# Reading the mutants of a minibinder against a PRD domain protein

The target was a PRD domain protein from Lactobacillaceae.

Target sequence: MKFVNKINNNVALAQDEHDVDWVLIGRGIGFGKEPGDPITEDQIDRRFKAQKDEVTHQNPPAMLQHINPDTLQLATLVSDRVAERLGIHFSNYNYLALADHIDFALERAKGDQDYPTELRWDVKNLFPKEYAAAQYALALIQEQTGVKLPPSELTFFTYHFVSAQSDETLLEDTVEVANLANRIIEIVSYSFQMQPDPTSLNYARFMTHLRYFIIRQLKGGSEEIALDPLIGEVVKERYPKAYQAAVKIAEYLHQSKGWTISESEKMYLTLHIWRLTRE

Starting binder sequence: MDYDDEFVERFRELAEKQSFSYLKMYFFYRYPDLGIDDFRDFLEENGYRVFYVEDENGSPRLLKSRRRIQ

Co-folded model of the target and the binder:
Amino acid sequence: MKFVNKINNNVALAQDEHDVDWVLIGRGIGFGKEPGDPITEDQIDRRFKAQKDEVTHQNPPAMLQHINPDTLQLATLVSDRVAERLGIHFSNYNYLALADHIDFALERAKGDQDYPTELRWDVKNLFPKEYAAAQYALALIQEQTGVKLPPSELTFFTYHFVSAQSDETLLEDTVEVANLANRIIEIVSYSFQMQPDPTSLNYARFMTHLRYFIIRQLKGGSEEIALDPLIGEVVKERYPKAYQAAVKIAEYLHQSKGWTISESEKMYLTLHIWRLTRE
Amino acid sequence: MDYDDEFVERFRELAEKQSFSYLKMYFFYRYPDLGIDDFRDFLEENGYRVFYVEDENGSPRLLKSRRRIQ
């Protein structure tokens, strides 16, 4: 790799022997270098090929120019520690997306600015492992910077960590799971004229099953649920209010997604709704 | 795809203050049935230039957007 241009102290544009442009990330990788200087492999933490149309000597990617060098170091630490805790790998894309978000979050916290959020999801119950990792990440950031990020940041860090867990899971799928789960909770709450307690064990169990149910439907929804049909008729008769809520959920999902929810899945929803709504 | 004028204006306000990851989350929060190609098209139709990087597998990934000048 030969140095071409400094984007910042920790980000450089480089060119390989085949005239392929690379964006390189590493501590101090752009410091004290001239065009044509060699870049040693031990300085490179991450590398990715630059898109021909988007990266030039005169027109580098704007995101990479504005990321504070200390933020990149922090993002490396956070991603390495979270990757270890969750048993995941941060792709170069997920790393950069996390670094960009950390930079914005620190800038807002320094300014004491109110941070408006239109996003209202119960990510703690929907993604409990990733939420716990987000709590750890915020504590680590506070330890390293002295900045206490507000609790609203737990939602965004949770999504970053959920999105990093699957090479095939897109961020839009993660948001869709959260949206559908919230709508289903609203249907249950309206049907029973109650607010389920989000701190209860039954609520946490319901959200776990709901996440699994929604993800299964997104993948084409053909798995059999192990309920005997005769037991299913007893469930309908025993828990009619919970069954009617499950029917409303199925109608909503049919209207919004075109999904056909099986009778077996309605029965499993019925049992979980009843467990959630009994006091 | 026709987007609500109120959404387009709110998105513009958020684009000045929020990370790209936030903007993606906000778009899919409002339009959960749409995909990443729809988000790209929305950005380009509303005066944003979009930027990609290749991942380790050579697949293009949408990394950032910027408001076009003018």
């Amino acid at each position: 790799m030969k140095f071409v241009n400094k984007i910042n102290n920790n980000v450089a544009l480089a060119q390989d022997e085949h005239d392929v442009d690379w964006v390189l990330i590493g501590r101090g990788i752009g410091f004290g270098k001239e065009p044509g200087d060699p870049i040693t492999e031990d300085q490179i933490d991450r590398r990715f090929k630059a898109q021909k149309d988007e990266v030039t000597h005169q027109n580098p990617p704007a995101m990479l120019q504005h990321i504070n060098p200390d933020t990149l170091q922090l993002a490396t630490l956070v991603s390495d520690r979270v990757a270890e805790r969750l048993g995941i790998h941060f792709s170069n894309y997920n790393y950069l997306a996390l670094a960009d978000h950390i930079d914005f979050a620190l800038e807002r916290a320094k300014g004491d600015q109110d941070y408006p959020t239109e996003l209202r999801w119960d990510v703690k119950n929907l993604f409990p492992k990733e939420y716990a990792a987000a709590q750890y990440a915020l504590a680590l950031i506070q330890e390293q910077t002295g900045v206490k990020l507000p609790p609203s940041e737990l939602t965004f860090f949770t999504y970053h960590f959920v999105s990093a867990q699957s090479d095939e899971t897109l961020l839009e799928d993660t948001v869709e799971v959260a949206n559908l789960a919230n709508r289903i909770i609203e249907i249950v709450s309206y049907s029973f004229q109650m607010q389920p307690d989000p701190t209860s064990l039954n609520y946490a169990r319901f959200m776990t099953h709901l996440r699994y149910f929604i993800i299964r439907q997104l993948k084409g929804g053909s798995e059999e649920i192990a309920l005997d049909p005769l037991i299913g008729e007893v469930v309908k008769e025993r828990y009619p209010k919970a069954y009617q809520a499950a029917v409303k959920i199925a109608e909503y999902l049919h209207q919004s997604k075109g999904w056909t929810i099986s009778e077996s899945e309605k029965m499993y929803l019925t049992l979980h709704i009843w467990r959630l709504t009994r006091e | 795809m026709d987007y609500d004028d109120e959404f387009v204006e709110r998105f513009r306000e958020l684009a000045e203050k929020q990370s790209f990851s936030y903007l993606k989350m906000y778009f899919f929060y409002r339009y959960p049935d749409l995909g990443i190609d729809d988000f790209r098209d929305f950005l380009e139709e509303n005066g944003y230039r979009v930027f990609y990087v290749e991942d380790e597998n050579g697949s293009p990934r949408l990394l950032k957007s910027r408001r076009r000048i003018q």

Every structure and change in binding described here was computed, not measured.

## Mutant 1: Q18V, S19M

In the starting binder, our first reference, loop residue Q18 hydrogen-bonded to the target's R108. Neighboring S19 hydrogen-bonded to target H101 and rested against F104.

Mutating both was predicted to impair binding severely, and the mutant could not be placed reliably on the target. Neither new side chain can make those hydrogen bonds, and methionine may also have been too long for serine's niche.

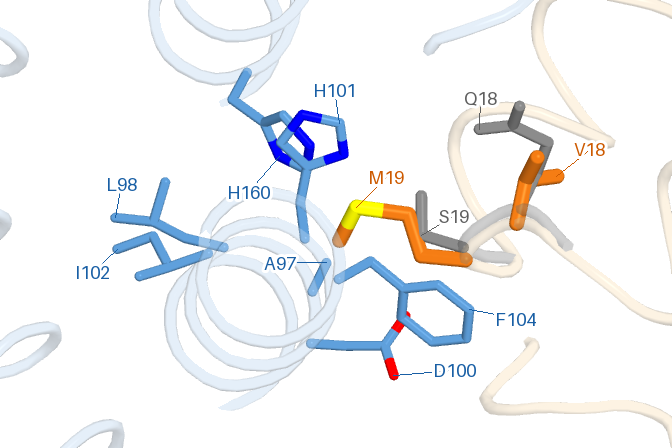
S19M and Q18V laid onto the earlier pose near target D100, H101 and F104, with old side chains gray, new ones orange and target residues blue. Dashes in these pictures mark polar contacts in a single prediction; the text counts only contacts that most of the models share.

## Mutant 2: Y22T, R49L, D55N

The binder's Y22, in helix 2, lay against target Y115, L119 and F156 and hydrogen-bonded to E118. Binder R49 (loop) and D55 (strand 1) had no lasting partners on the target.

Predicted binding improved, making this the new reference. T22 nestled against target P116 and F156, N55 hydrogen-bonded to the backbone of target Y93, and L49 stayed clear. Binder L14 and K17 also reached target Y115 and D114, respectively. The smaller threonine may have let helix 1 settle closer, though the new hydrogen bond could equally explain the gain.

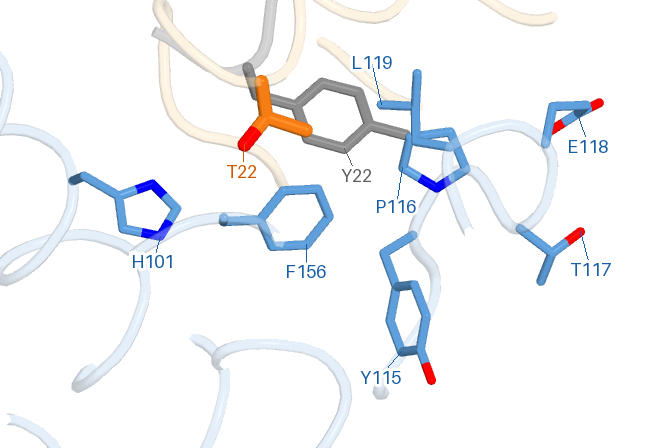
Y22T among target Y115, P116, E118 and F156.

## Mutant 3: Y26S, Y29K, F51Y, L63V

In helix 2, binder Y26 touched target P116, while Y29 touched E118, L119 and N179. On the strands, binder F51 met target M63, and L63 sat against M63, Y93, L96 and A97.

The calculation disfavored this set. S26 only grazed target L119, K29 lay against L119 and W121, and Y51 kept its partner. V63 no longer reached target L96 or A97, so poorer filling of that hydrophobic patch was one plausible cause.

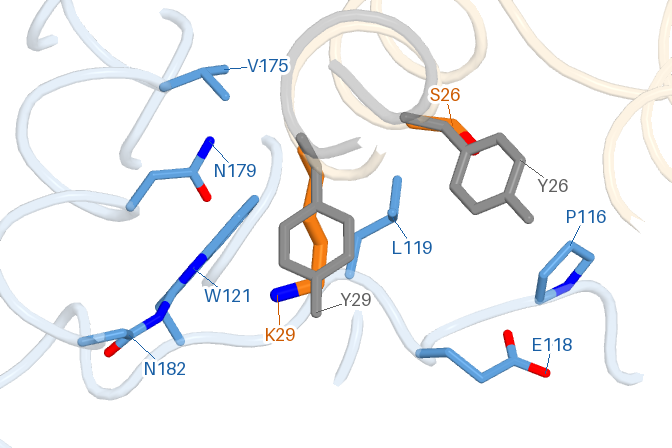
Y29K and Y26S near target P116, E118, L119 and W121.

## Mutant 4: L14A, R61A

Binder L14, in helix 1, leaned on target Y115 and P116, and R61, in strand 2, on target Y93.

Trimming both to alanine was predicted to be harmful. A61 still met target Y93, but A14 hardly reached Y115, and binder R10 and K17 lost their salt bridges to target D114. A shorter side chain at 14 may have loosened helix 1.

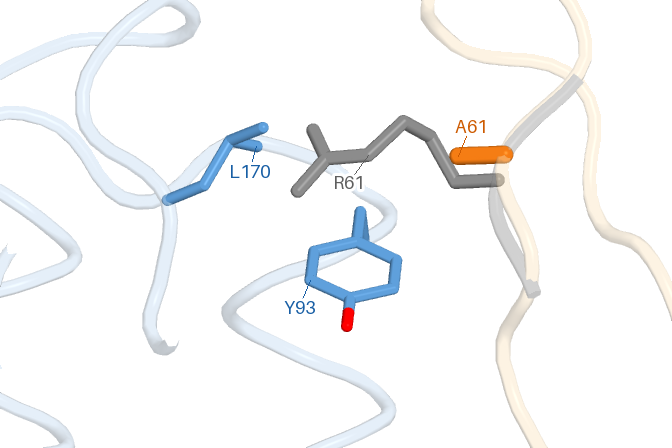
R61A beside target Y93 and L170.

## Mutant 5: N55S, R66M

The binder's N55 hydrogen-bonded to the backbone of target Y93, while R66, in the terminal loop, just brushed target H66.

Predicted binding was reduced. M66 made fuller contact with that histidine, but S55 lost hold of the target. Serine was probably too short to stand in for asparagine, although the two mutations were not tested separately.

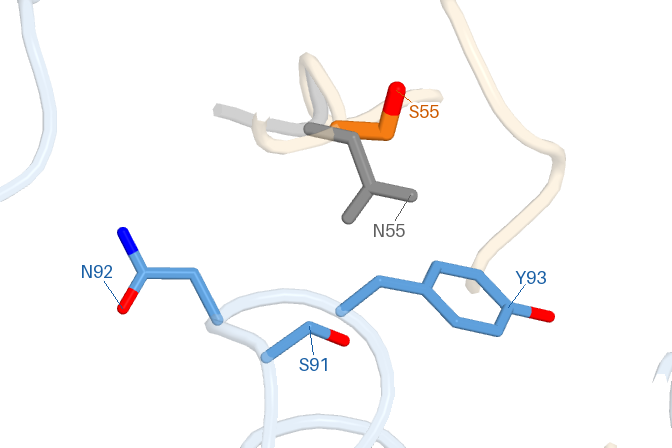
N55S near target S91, N92 and Y93.

## Mutant 6: E56D, L63F

Binder loop residue E56 lay against target N92 and hydrogen-bonded to its backbone. Binder L63 occupied the patch formed by target M63, Y93, L96 and A97.

This pair was predicted to be advantageous and became the reference. D56 hydrogen-bonded to target H89 and touched S91, while F63 kept leucine's partners and added D100. The ring likely filled the patch better, fitting the earlier decline with valine, but aspartate may have contributed too.

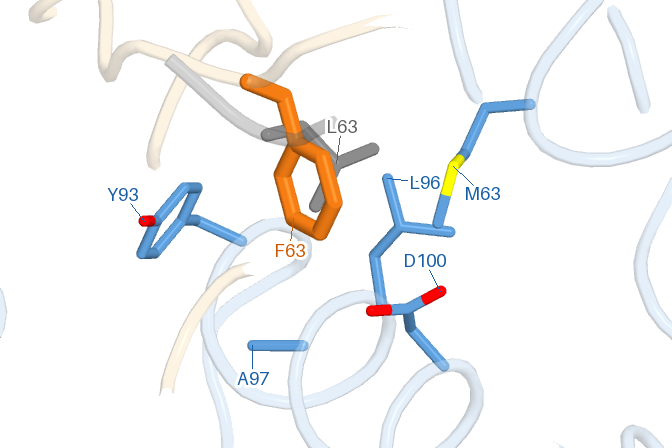
L63F against target M63, Y93, L96, A97 and D100.

## Mutant 7: A15L, S19Q

In helix 1, binder A15 lightly touched target F104. Binder S19 sat against target D100 and H101, hydrogen-bonding to the histidine.

The mutations were predicted to be very damaging, and no trustworthy pose emerged. Glutamine can form hydrogen bonds, so this result and the one with methionine suggested that size mattered at 19. Leucine at 15 may have added crowding.

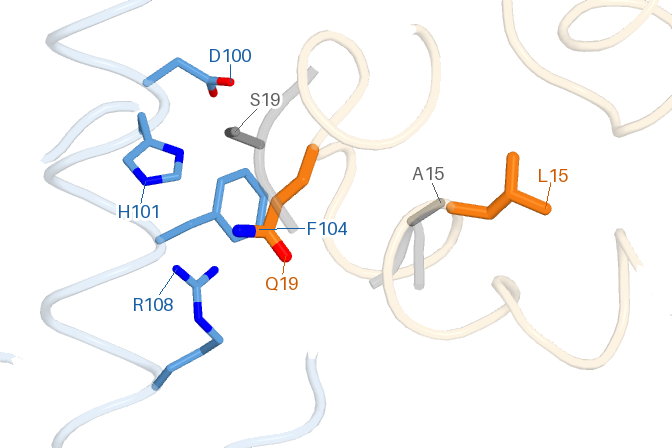
S19Q and A15L laid onto the earlier pose near target D100, H101, F104 and R108.

## Mutant 8: S21N, K24L, V53L

In helix 2, binder S21 skimmed target A97, H160 and L171, and K24 formed a salt bridge with E172. Binder V53, in strand 1, touched target F48, N92, Y93 and L96.

Predicted binding fell sharply, leaving the complex's arrangement uncertain. Larger residues at 21 and 53 may have crowded the interface. The salt bridge was necessarily gone too, but its importance could not be judged from this mutant.

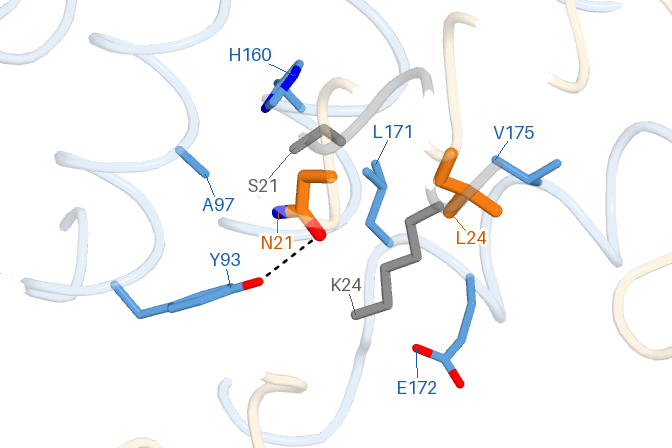
S21N and K24L near target A97, H160, L171 and E172.

## Mutant 9: N55R, R61I

In this reference, binder N55 hydrogen-bonded to target S91. Binder R61 lay along target Y93 and hydrogen-bonded to the backbone of D167.

The calculation strongly disfavored the pair. R55 made only glancing contact with target D167, as did I61 with Y93. Binder V53 and the backbone of L62 also let go of target Y93, suggesting that the hairpin formed by the two strands had been unseated.

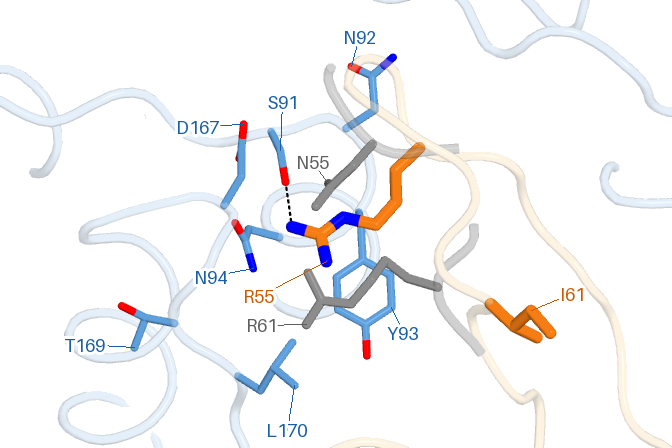
N55R and R61I around target S91, Y93 and D167.

## Mutant 10: A15Q, N57S, K64E

All three binder residues made only faint contacts: A15 with target F104, loop residue N57 with D167, and strand residue K64 with M63.

Together the mutations were predicted to impair binding. None of the replacements held on to the target, and binder R66 slipped off target H66. Such small contact changes did not clearly explain the result.

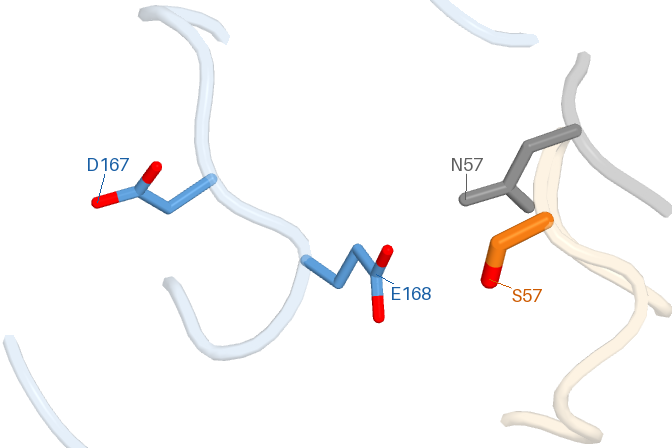
N57S near target D167 and E168.

## Mutant 11: Q18Y, K24I, Y29E, Y48F

Binder Q18 touched target R108 and P116, hydrogen-bonding to R108 and the backbone of D114. Binder K24 paired with target E172, and Y29 lay against E118, L119 and W121. Binder loop residue Y48 was away from the interface.

The set was predicted to be helpful and was carried forward as the reference. Y18 rested against target R108 and Y115 and hydrogen-bonded to the backbones of D114 and Y115. I24 met target L171 and E172, E29 kept W121, and F48 stayed clear. Binder T22 gained a hydrogen bond to target H101.

Tyrosine's mix of broad surface and hydrogen bonding was a plausible source of the gain, though it was not isolated. The salt bridge at 24 appeared dispensable here.

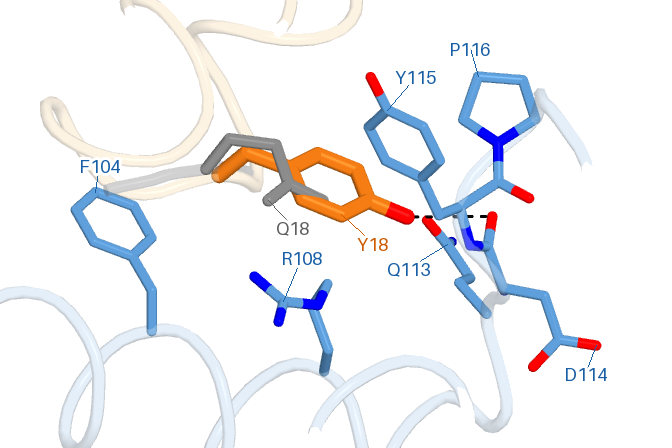
Q18Y beside target R108, D114, Y115 and P116.

## Mutant 12: E44I, E54V, R66Y, R67K

Binder E44, in helix 3, was off the interface, and E54, in strand 1, grazed target K49 and N92. Binder R66 now touched target M63, H66 and F104 and formed salt bridges with D100 and D103. Binder R67 lay against target H66.

This mutant was predicted to be harmful. V54 found target Q51, but I44 and K67 made no persistent contact, and Y66 only brushed M63 and H66. The likeliest cost was losing arginine's positive charge beside the target's aspartates.

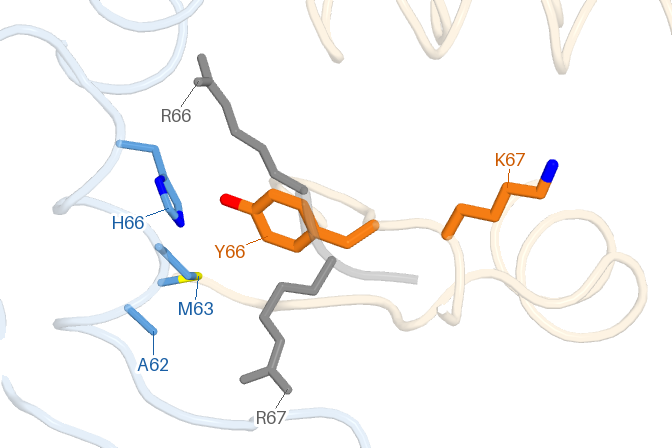
R66Y and R67K near target A62, M63 and H66, with the old binder laid onto the new pose.

## Mutant 13: Y26F, E29S, D56S, N57S

Binder Y26 grazed target Y115, and E29 touched W121. In the hairpin turn, binder D56 hydrogen-bonded to target H89 despite the like charge of nearby D167, while N57 contacted D167, partly through a backbone hydrogen bond.

Predicted binding was greatly reduced. F26 reached target E118 and L119, and S29 kept W121. S56 switched to hydrogen-bonding with target D167, while S57 disengaged. Relieving the repulsion may not have repaid the loss of the turn's original anchors.

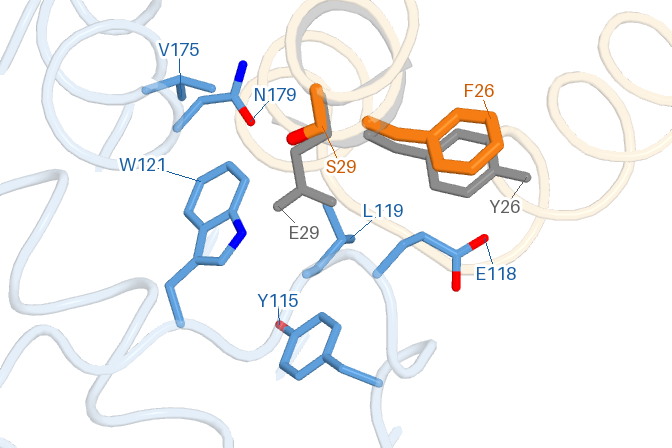
E29S and Y26F near target Y115, E118, L119 and W121.

## Mutant 14: F20E, N55L, D56Y

The backbone of binder F20, in helix 2, hydrogen-bonded to target D100. Binder N55 and D56 hydrogen-bonded to target S91 and H89, respectively.

These mutations were predicted to impair binding badly. E20 touched target L171 but brought its negative charge close to E172. L55 scarcely reached target D167, Y56 lost contact, and binder M25 left target L171 and V175. Charge repulsion and lost hydrogen bonds probably both contributed.

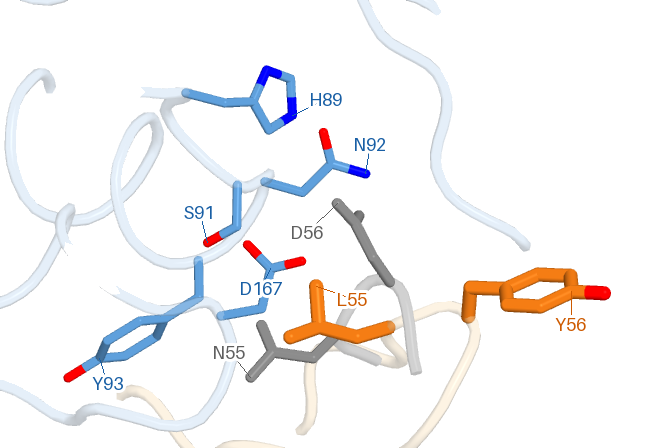
D56Y and N55L near target H89, S91 and D167.

## Mutant 15: F28A, F51M

Binder F28, in helix 2, lay against target E172. Binder F51 spread across target Q58, N59, P60, M63 and L96.

Removing both rings was disfavored by the calculation. A28 touched target V175 instead, and M51 retained only Q58. Flexible methionine seemed a poor substitute for a flat ring on this broad surface, though the loss at 28 may also have mattered.

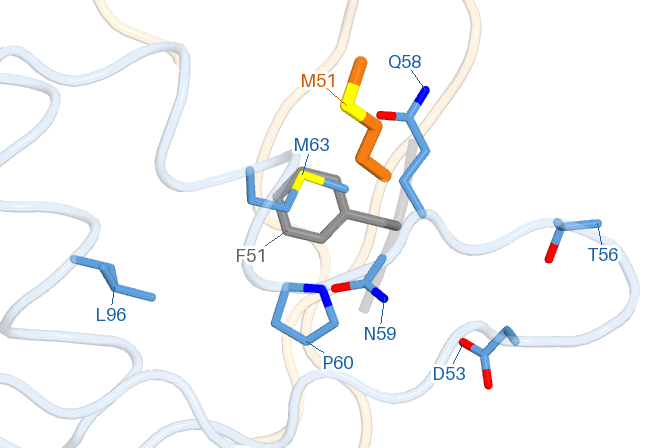
F51M near target Q58, N59, P60, M63 and L96.

## Mutant 16: V50I, E54D

In strand 1, binder V50 lightly touched target T56 and Q58, and E54 skimmed K49 and N92.

These conservative swaps were predicted to be highly damaging. I50 grazed target H57, and D54 hydrogen-bonded to Q51. Elsewhere, binder D33 lost its salt bridge to target K257, and S21 lost its snug fit against H160. The binder may have shifted, but the local contacts did not account for so large a drop.

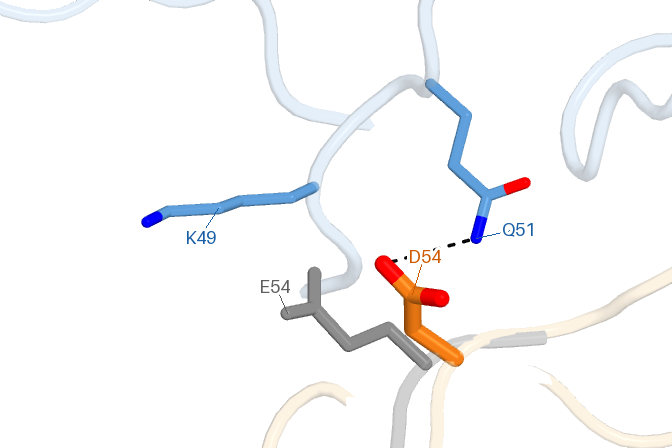
E54D near target K49 and Q51.

## Mutant 17: Y18V, V50Q

Binder Y18 rested against target R108 and Y115 and hydrogen-bonded to the backbones of D114 and Y115. Binder V50 sat at the edge of target T56 and Q58.

Predicted binding dropped steeply. V18 kept only its contact with target Y115, Q50 brushed H57, and binder K17 lost its backbone hydrogen bond to target R108. Valine probably lacked the reach and polar group useful at 18, as in mutant 1, although changing V50 had also accompanied a large decline before.

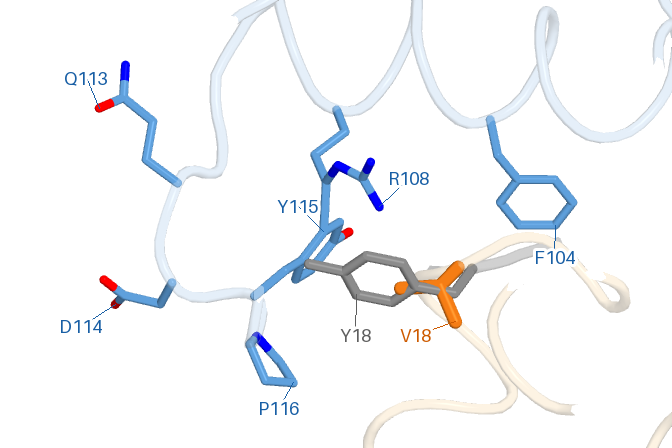
Y18V near target R108, D114 and Y115.

## What the predictions favor

The best design was mutant 11, with predicted binding far better than the start's and a confidently modelled interface. It carried Q18Y, Y22T, K24I, Y29E, Y48F, R49L, D55N, E56D and L63F.

Final binder sequence: MDYDDEFVERFRELAEKYSFSTLIMYFFERYPDLGIDDFRDFLEENGFLVFYVENDNGSPRLFKSRRRIQ

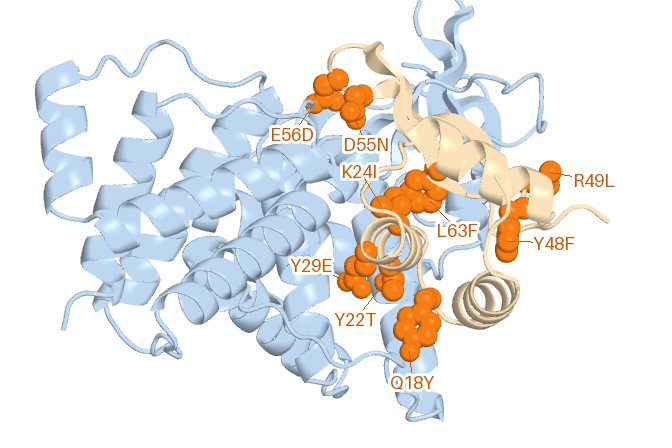
The final complex, with the target pale blue, the binder pale orange and side chains that differ from the start shown as orange spheres.

Mutations always came in groups, so preferences at single positions remain inferences. Around the start of helix 2, the predictions favored tyrosine at binder position 18, beside target R108 and Y115, and small polar residues at 19, 21 and 22, near target H101 and H160. Hydrophobic binder I24 and M25 suited the surface around target L171, with M25 also covering F156, Y159 and V175.

On the hairpin, the calculation favored phenylalanine at binder positions 51 and 63 for the target surface spanning P60, M63, Y93 and L96. The turn did best with binder N55, D56 and N57 hydrogen-bonding to target S91, H89 and D167. Arginine suited binder position 61, against target Y93, and position 66, opposite D100 and D103.

The predictions argued against enlarging binder residues 15 or 19, putting valine at 18, shrinking 14, 51 or 63, adding negative charge at 20 near target E172, and placing bulky residues at 55 or 56. Even conservative changes to binder V50 and E54, made together, were strongly disfavored.